# Reading an Interface: A Minibinder Against a Transposase Family Protein

The target is a transposase family protein from *Solibacillus*, and the sequence shown may be only one domain of it. The binder is a minibinder of 67 residues. The structures and the binding effects described here are plausible, but all of them are computed and none has been measured.

Target sequence: MNYILSELDMELDLEIIHHELTPTEVNLFIESMTVTATCPKCLQISHRKHGQSLRKIRDIPISKKDVYLYIRLNKWYCTNPSCPCKYFTESTRIAPAYQRSTLRATHFYKKAGL

Starting design: MSFEERIKERPITLEEARENGLRPIRSERHGDVEIIYFIDRNGKRYLFLYDHEDGLLYFVLFRSPNQ

Structure prediction before any mutation:
């Protein structure tokens, strides 16, 4: 089985800005440090941030602690007036749209019947 | 397979991290879990979670020194 946290190295400029260890949880707070982004519809580059979105992603447990990744991704205006897209969020393989777990955590919990 | 590819595929030991030039620069431990930040000879930073029960480091992410 692959350890899929390696997908954080998918060339997004991600940085851990904070961590928290509690008796039951490891929480890692990760932020995108990108300064431009490419619109997925028209492929024009944007320099204009719209805001941020926060993704809470469950990873495999370590020892007796649950592991959560809190990934703050930038949202950007599409600056092409001909594009129907007004704004878009950066994509990352560690936090795919509509998923709440890393791929390795998904495999881990399926094996455990969770 | 390169070191960076290996740490993405499987956990490693503290000795393996040291053998590949990683030096710990910061850590914080709570119970059997320790967050450890390493730096390599090129200034690249790595974050691992160390599980004191199995003695293994689980890679989280790395950052190049000049991003």
């Amino acid at each position: 089985m692959n350890y899929i946290l390696s997908e954080l190295d998918m060339e997004l400029d991600l940085e851990i800005i904070h961590h928290e260890l509690t008796p039951t949880e490891v929480n890692l707070f990760i932020e995108s440090m990108t300064v431009t982004a490419t619109c997925p519809k028209c492929l024009q580059i944007s320099h204009r941030k719209h805001g941020q979105s926060l993704r809470k992603i469950r990873d495999i447990p370590i020892s007796k602690k649950d592991v959560y990744l809190y990934i703050r991704l930038n949202k950007w205006y599409c600056t092409n007036p001909s594009c129907p897209c007004k704004y878009f969020t950066e994509s990352t393989r560690i936090a795919p749209a509509y998923q709440r777990s890393t791929l390795r955590a998904t495999h881990f919990y399926k094996k455990a019947g969770l | 397979m390169s070191f960076e590819e290996r740490i993405k595929e499987r956990p490693i030991t503290l000795e393996e991290a040291r053998e590949n030039g990683l030096r710990p620069i910061r850590s914080e431990r709570h119970g059997d879990v320790e967050i450890i930040y390493f730096i390599d000879r090129n200034g690249k930073r790595y974050l691992f979670l160390y599980d004191h029960e199995d003695g293994l480091l689980y890679f989280v992410l790395f950052r190049s020194p000049n991003q």

The starting design lays a four-stranded face against the target. At its centre, binder residues Ile35, Leu47, Leu49, Val60 and Leu61 pack on a greasy patch that includes the target's Ile16, Leu21, Val26, Leu28, Ile30 and Val67. Val33 and Tyr58 extend this contact to the target's Ile62. Polar contacts lie around it: binder Lys8 pairs with target Asp9, Glu28 hydrogen-bonds to His19, Asp51 hydrogen-bonds to the backbone of Ser63, and Arg63 forms a salt bridge with Glu15.

Each variant below is compared with the working design, meaning the best one so far. As you read, try to guess each outcome from the old residue's contacts.

## 1. Lys8 to Leu

Lys8 sits on the binder's first helix, where its positive charge pairs with target Asp9. The mutation replaces that charge with a greasy side chain. The variant is predicted to bind about the same, and the working design stays as it was. Leu8 finds no steady partner on the target, so the lost salt bridge was probably worth little.

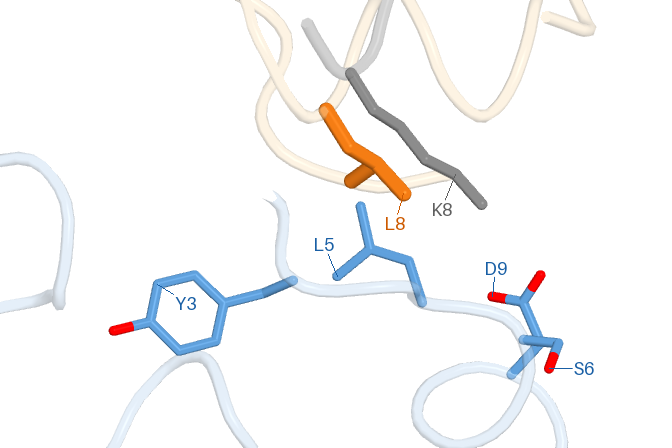
Close-up of Lys8 to Leu, with the old side chain in gray, the new one in orange, and target residues Tyr3, Leu5, Ser6 and Asp9 in blue. These views use one predicted model apiece and draw its polar contacts as dashes; the text goes by what most predictions agree on, which may be fewer bonds.

## 2. Arg10 to Tyr

Arg10, in a loop, only grazes the target's Tyr3. The mutation trades a long charged side chain for an aromatic one. No real change in binding is predicted, and the mutation is not kept. The pose shifts a little and Tyr10 makes no lasting contact, which suggests that this position lies at the margin of the interface.

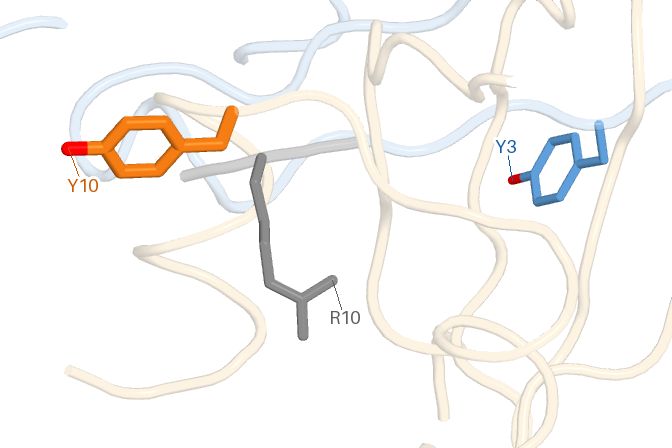
Close-up of Arg10 to Tyr, with the target's Tyr3 drawn.

## 3. Lys8 to Ile

Here is position 8 again, with its salt bridge to target Asp9, and this time the replacement is Ile. Once more the variant is predicted to bind about as well as the working design, which is left unchanged. Ile8 does pack against the target's Ile4 and Leu5. Elsewhere, though, Ile35 loses Leu21, Leu49 loses Val26 and Leu61 loses Ile16, and these losses may cancel the gain.

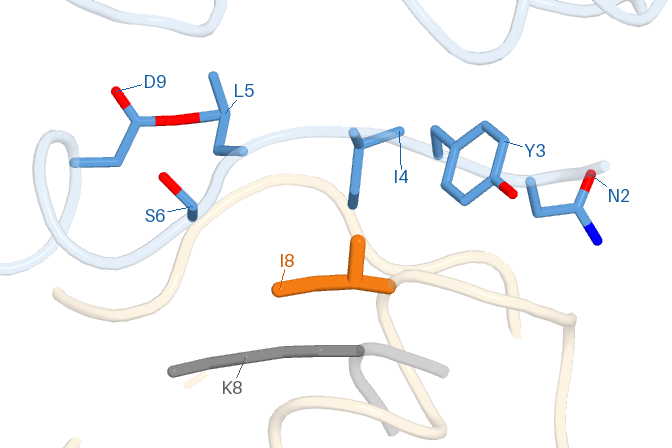
Close-up of Lys8 to Ile, with target residues Asn2, Tyr3, Ile4, Leu5, Ser6 and Asp9 drawn.

## 4. Pro11 to Trp and Gln67 to Asn

Two mutations come together. Pro11, in a loop, just brushes target Tyr3, while Gln67, near the binder's end, has no steady contact. The pair is predicted to make no difference, and neither mutation is carried forward. Trp11 finds nothing to hold. Asn67 gains a hydrogen bond to target Glu15, but the shifted pose also brings Lys8 near Arg93, and two like charges may offset that gain.

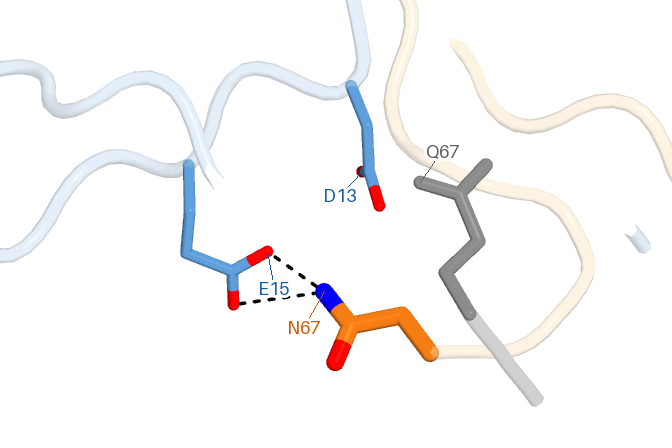
Close-up of Gln67 to Asn, with target residues Asp13 and Glu15 drawn.

## 5. Glu53 to Met

Glu53 is a loop residue that lightly touches the target's Ser63 and Lys64. Met removes its negative charge. Predicted binding stays level, and Glu53 is retained. Met53 still grazes Ser63. In the shifted pose, Leu49 gains Leu28 but loses Val26, while Ile35 and Leu61 each lose a contact. Glu53 has no firm contact in this design, so little is lost by replacing it.

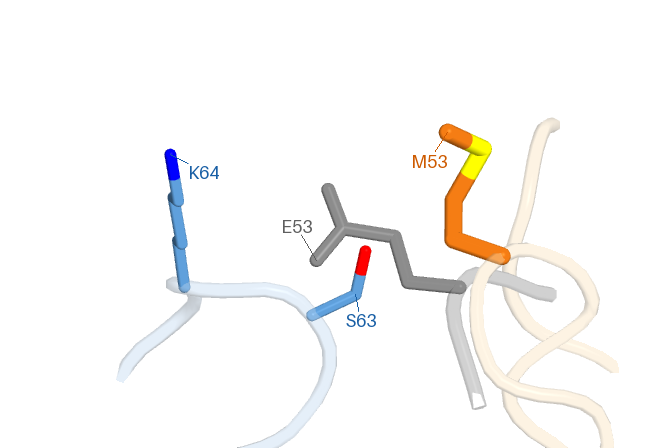
Close-up of Glu53 to Met, with target residues Ser63 and Lys64 drawn.

## 6. Val33 to Met

Val33, on the second strand, packs on the target's Ile62 and Lys65. Met is also nonpolar, but longer and more flexible. This variant is predicted to bind worse, so Val33 stays. The model no longer places the binder with any confidence, so the new contacts cannot be read. Perhaps the longer side chain does not fit where the compact Val did.

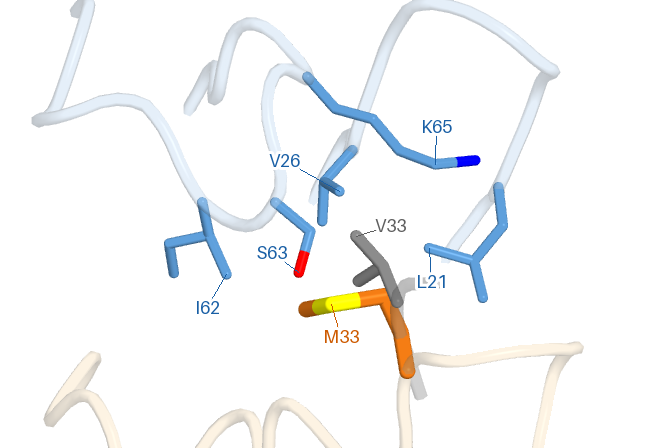
Close-up of Val33 to Met, with target residues Leu21, Val26, Ile62, Ser63 and Lys65 drawn.

## 7. Phe62 to Tyr

Phe62 is on the fourth strand and has no steady contact with the target. Tyr keeps the ring and adds a hydroxyl group. The prediction is a tie, and the working design keeps Phe62. Tyr62 merely grazes target Leu14, in line with how small a change this is.

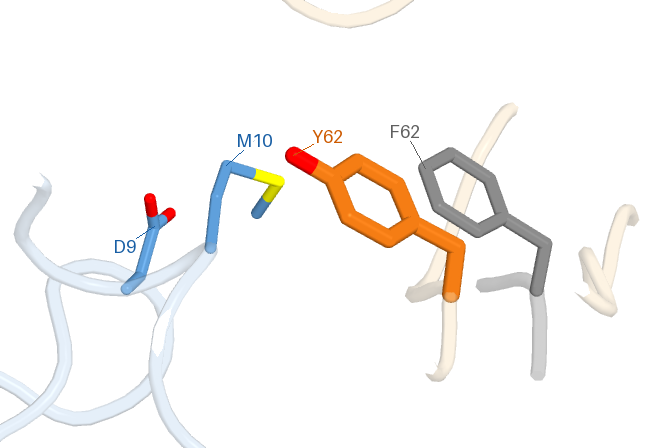
Close-up of Phe62 to Tyr, with target residues Asp9 and Met10 drawn.

## 8. Glu28 to Tyr

Glu28, on the first strand, hydrogen-bonds to the target's His19. The mutation swaps a charged side chain for a large aromatic one. The variant is predicted to bind better, and Tyr28 becomes part of the working design. It now packs against His19, and its broad ring probably covers that residue more fully than Glu did.

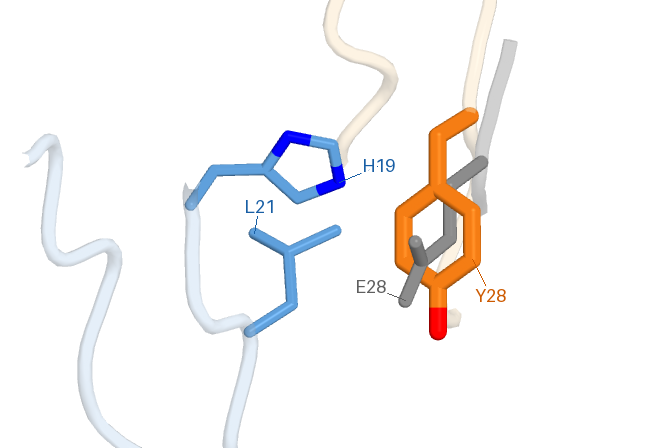
Close-up of Glu28 to Tyr, with target residues His19 and Leu21 drawn.

## 9. Leu61 to Phe

Leu61, on the fourth strand, packs on target residues Ile16 and Ile30. Phe is also greasy, but bulkier and flat. Binding is predicted to be far worse, and the mutation is dropped. No trustworthy pose comes out of the model. A likely reason is that the ring is too big for the space Leu61 fills.

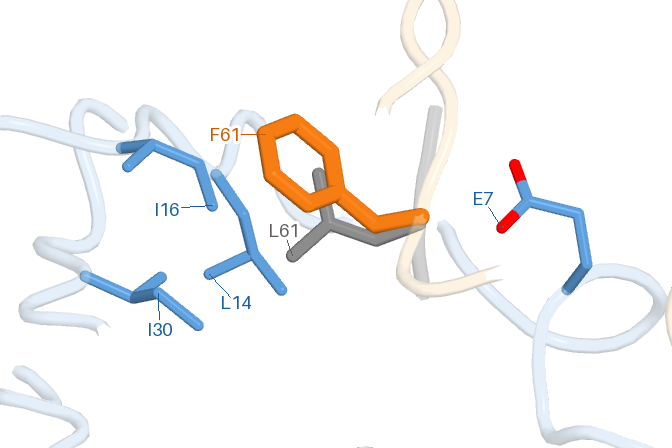
Close-up of Leu61 to Phe, laid onto the earlier design's pose, with target residues Glu7, Leu14, Ile16 and Ile30 drawn.

## 10. Leu49 to Val

Leu49, in the middle of the third strand, packs on the target's Val26, Ile62 and Val67. Val is slightly smaller and just as nonpolar. Even so, the variant is predicted to bind far worse, and Leu49 remains. The predicted pose is again unreliable. Val may be too short to reach all three partners.

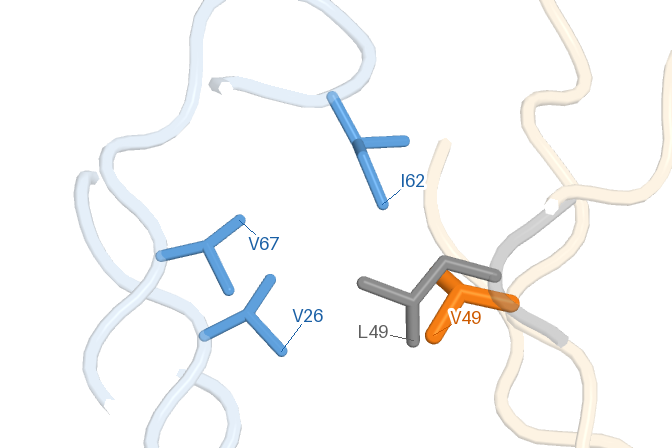
Close-up of Leu49 to Val, with target residues Val26, Ile62 and Val67 drawn.

## 11. Phe38 to Tyr and Arg63 to Val

Phe38, on the second strand, has no steady contact with the target. Arg63, in a loop, packs on target Glu15 and forms a salt bridge with it. Both change at once. Together they are predicted to bind better, and both join the working design. Tyr38 still touches nothing steadily, and Val63 only skims Ile16. In the shifted pose, however, Leu61 reaches Ile94 and Gln67 hydrogen-bonds to the backbone of Ile16. Those gains may outweigh the lost salt bridge, though the credit cannot be divided between the two mutations.

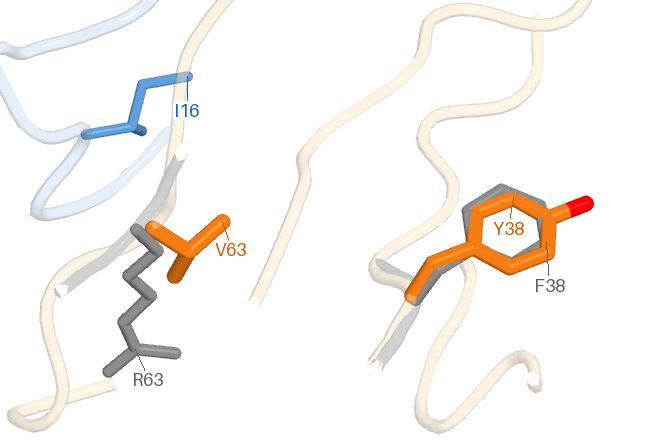
Close-up of Arg63 to Val and Phe38 to Tyr, with the old binder laid onto the new pose and the target's Ile16 drawn.

## 12. Leu47 to Val

Leu47, on the third strand, packs on the target's Ile16 and Leu28. Val trims it slightly. The predicted improvement is large, and Val47 enters the working design. Val47 keeps Ile16 and gives up Leu28, which Ile35 now covers. Glu53 also packs on Ser63 and forms a salt bridge with Lys64. The smaller side chain may let its neighbours settle closer to the target.

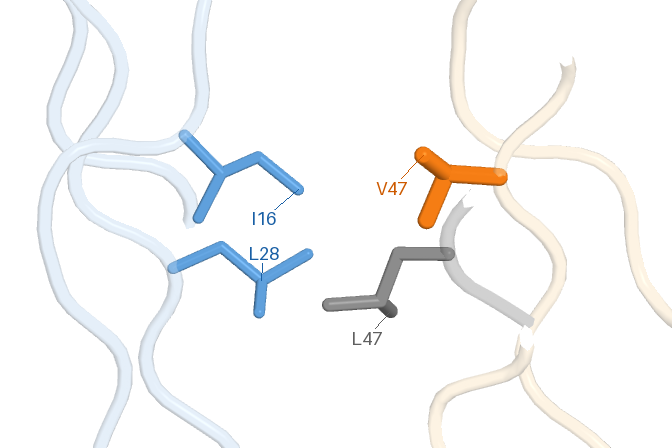
Close-up of Leu47 to Val, with target residues Ile16 and Leu28 drawn.

## 13. Glu53 to Leu and Leu61 to Met

In the working design, Glu53 now holds target residues Ser63 and Lys64, and Leu61 packs on Leu14, Ile16, Ile30 and Ile94. Both are replaced. The double variant is predicted to bind far worse and is set aside. The binder lands in a different pose, where Leu53 has no steady contact and Met61 packs on Glu20, Asn27, Phe29 and Tyr70. Losing the charge that faces Lys64 may contribute, but the pair does not show which mutation matters more.

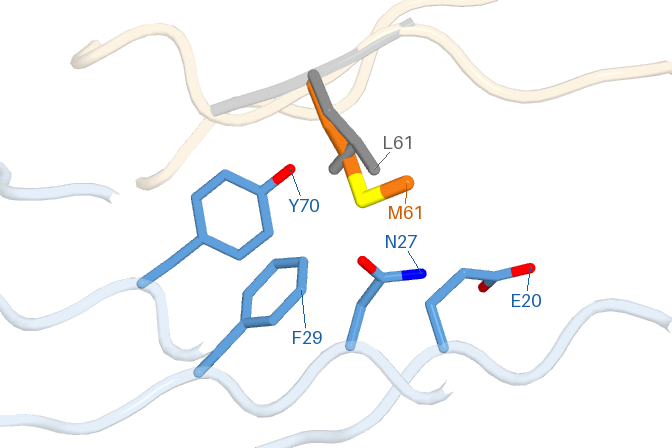
Close-up of Leu61 to Met, with the old binder laid onto the new pose and target residues Glu20, Asn27, Phe29 and Tyr70 drawn.

## 14. Leu61 to Ile

Leu61 changes alone here, from the same four target contacts. Ile has the same atoms as Leu, branched differently. Binding is nonetheless predicted to be far worse, and Leu61 is kept. The model gives no dependable pose. As size and greasiness are nearly unchanged, the shape of the side chain probably matters here.

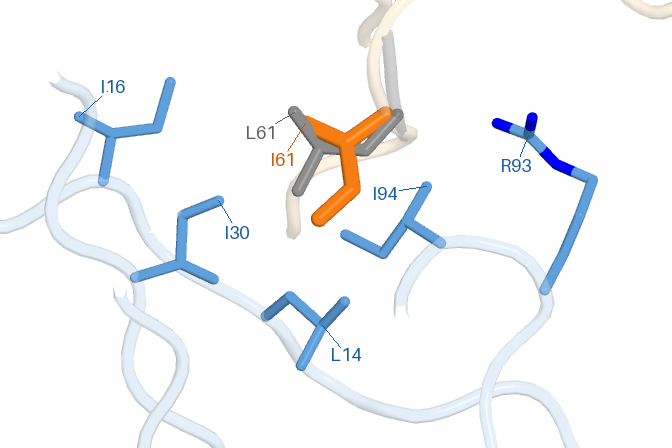
Close-up of Leu61 to Ile, laid onto the earlier design's pose, with target residues Leu14, Ile16, Ile30, Arg93 and Ile94 drawn.

## 15. Asp32 to Thr and Phe62 to Met

Asp32, in a loop, skims the target's Ser63, and Phe62 lightly touches Leu14. Both are replaced. The pair is predicted to bind far worse, and neither mutation is kept. Thr32 gains a hydrogen bond to Ser63, but Met62 has no steady contact. Glu53 no longer packs on Ser63, nor Phe59 on Arg93, and Val60 exchanges Leu69 for Leu28. These modest changes do not fully explain so large a drop.

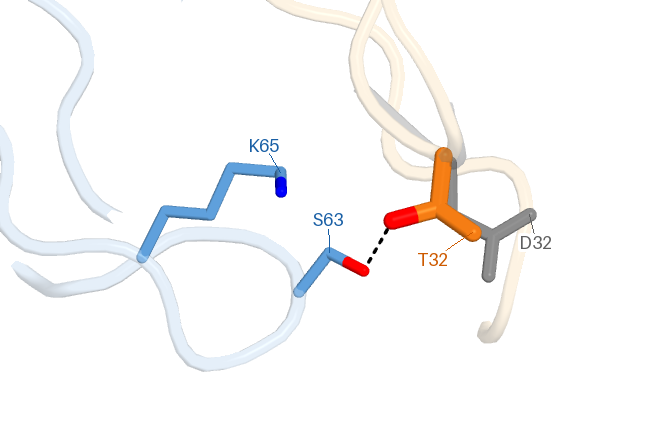
Close-up of Asp32 to Thr, with target residues Ser63 and Lys65 drawn.

## 16. Lys44 to Phe

Lys44, on the third strand, has no steady contact with the target. Phe replaces its charge with a greasy ring. A much worse binder is predicted, and Lys44 stays. Phe44 touches nothing steadily either. Packing is lost elsewhere, by Lys8 on Arg93, His30 on Pro23 and Glu53 on Ser63, but the contacts do not show why.

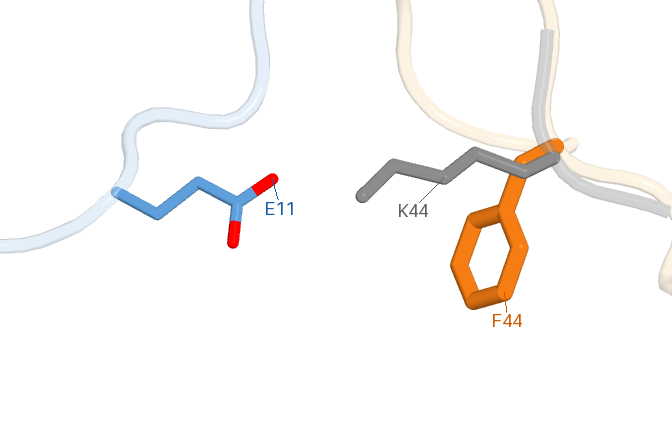
Close-up of Lys44 to Phe, with the target's Glu11 drawn.

## 17. Tyr28 to Asp

Tyr28 packs on the target's His19. Asp is small and charged. This variant is predicted to bind worse, so Tyr28 holds its place. Asp28 still packs on His19, and Lys8 regains its salt bridge with Asp9, but Ile35 loses Leu28. Without a ring, Asp probably covers less of His19.

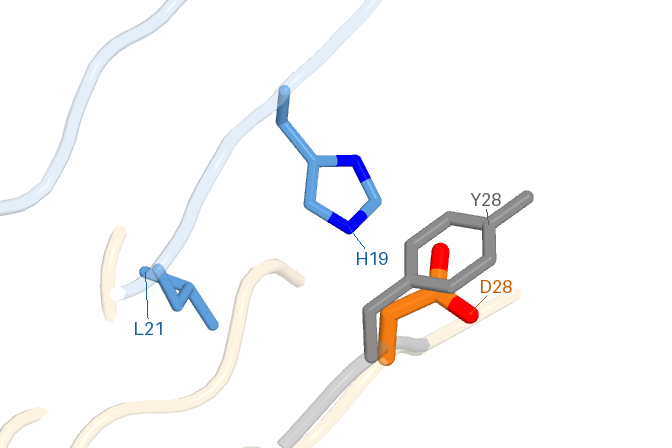
Close-up of Tyr28 to Asp, with target residues His19 and Leu21 drawn.

## 18. Asp32 to Thr

Asp32 changes alone this time, from its light touch on target Ser63. The variant is predicted to bind about the same, and the working design is unchanged. Thr32 again hydrogen-bonds to Ser63, while Ser64 loses its packing on Glu15, so the two may balance. The large drop seen in variant 15 therefore seems to need Phe62 to Met, alone or in combination.

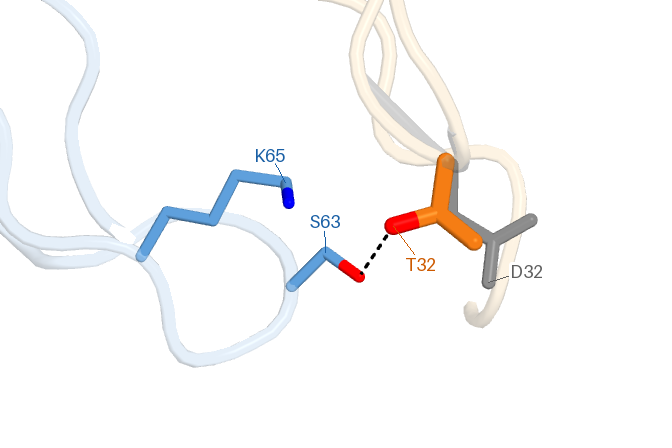
Close-up of Asp32 to Thr, with target residues Ser63 and Lys65 drawn.

## The final design

The best design is the one reached at variant 12. It carries Glu28 to Tyr, Phe38 to Tyr, Leu47 to Val and Arg63 to Val, and is predicted to bind far better than the starting design.

Final design: MSFEERIKERPITLEEARENGLRPIRSYRHGDVEIIYYIDRNGKRYVFLYDHEDGLLYFVLFVSPNQ

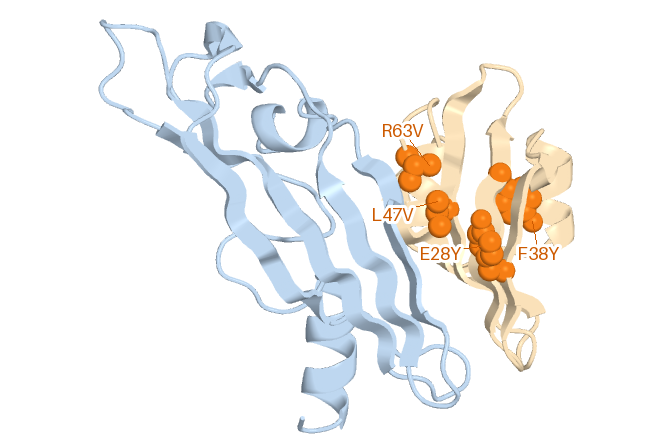
The whole final complex, with the target in pale blue, the binder in pale orange, and the side chains that differ from the start as orange spheres.

## What this target wants from a binder

The predictions favor a closely fitted greasy core. Position 61 should be Leu: Phe and Ile each fail there alone, and Met fails alongside a second mutation. Position 49 also needs Leu, since Val is predicted to be far worse. Position 33 prefers compact Val to Met, and position 47 prefers Val to Leu. Being nonpolar is not enough, because size and shape matter at each site.

Around the core, position 28 favors an aromatic Tyr against the target's His19, over either acid tried. In the final model, Asp51 hydrogen-bonds to the backbone of Ser63 and Glu53 pairs with Lys64. Both look worth keeping, although Asp51 was never varied, and Glu53 was replaced only before it gained that salt bridge or together with Leu61. Val63 and Tyr38 help as a pair, with their separate shares unknown.

Positions 8, 10 and 32 tolerate the changes tried, so they offer little to gain. What to avoid is reshaping Leu49 or Leu61, placing Phe at position 44, and, with less certainty, replacing the ring at position 62 with Met.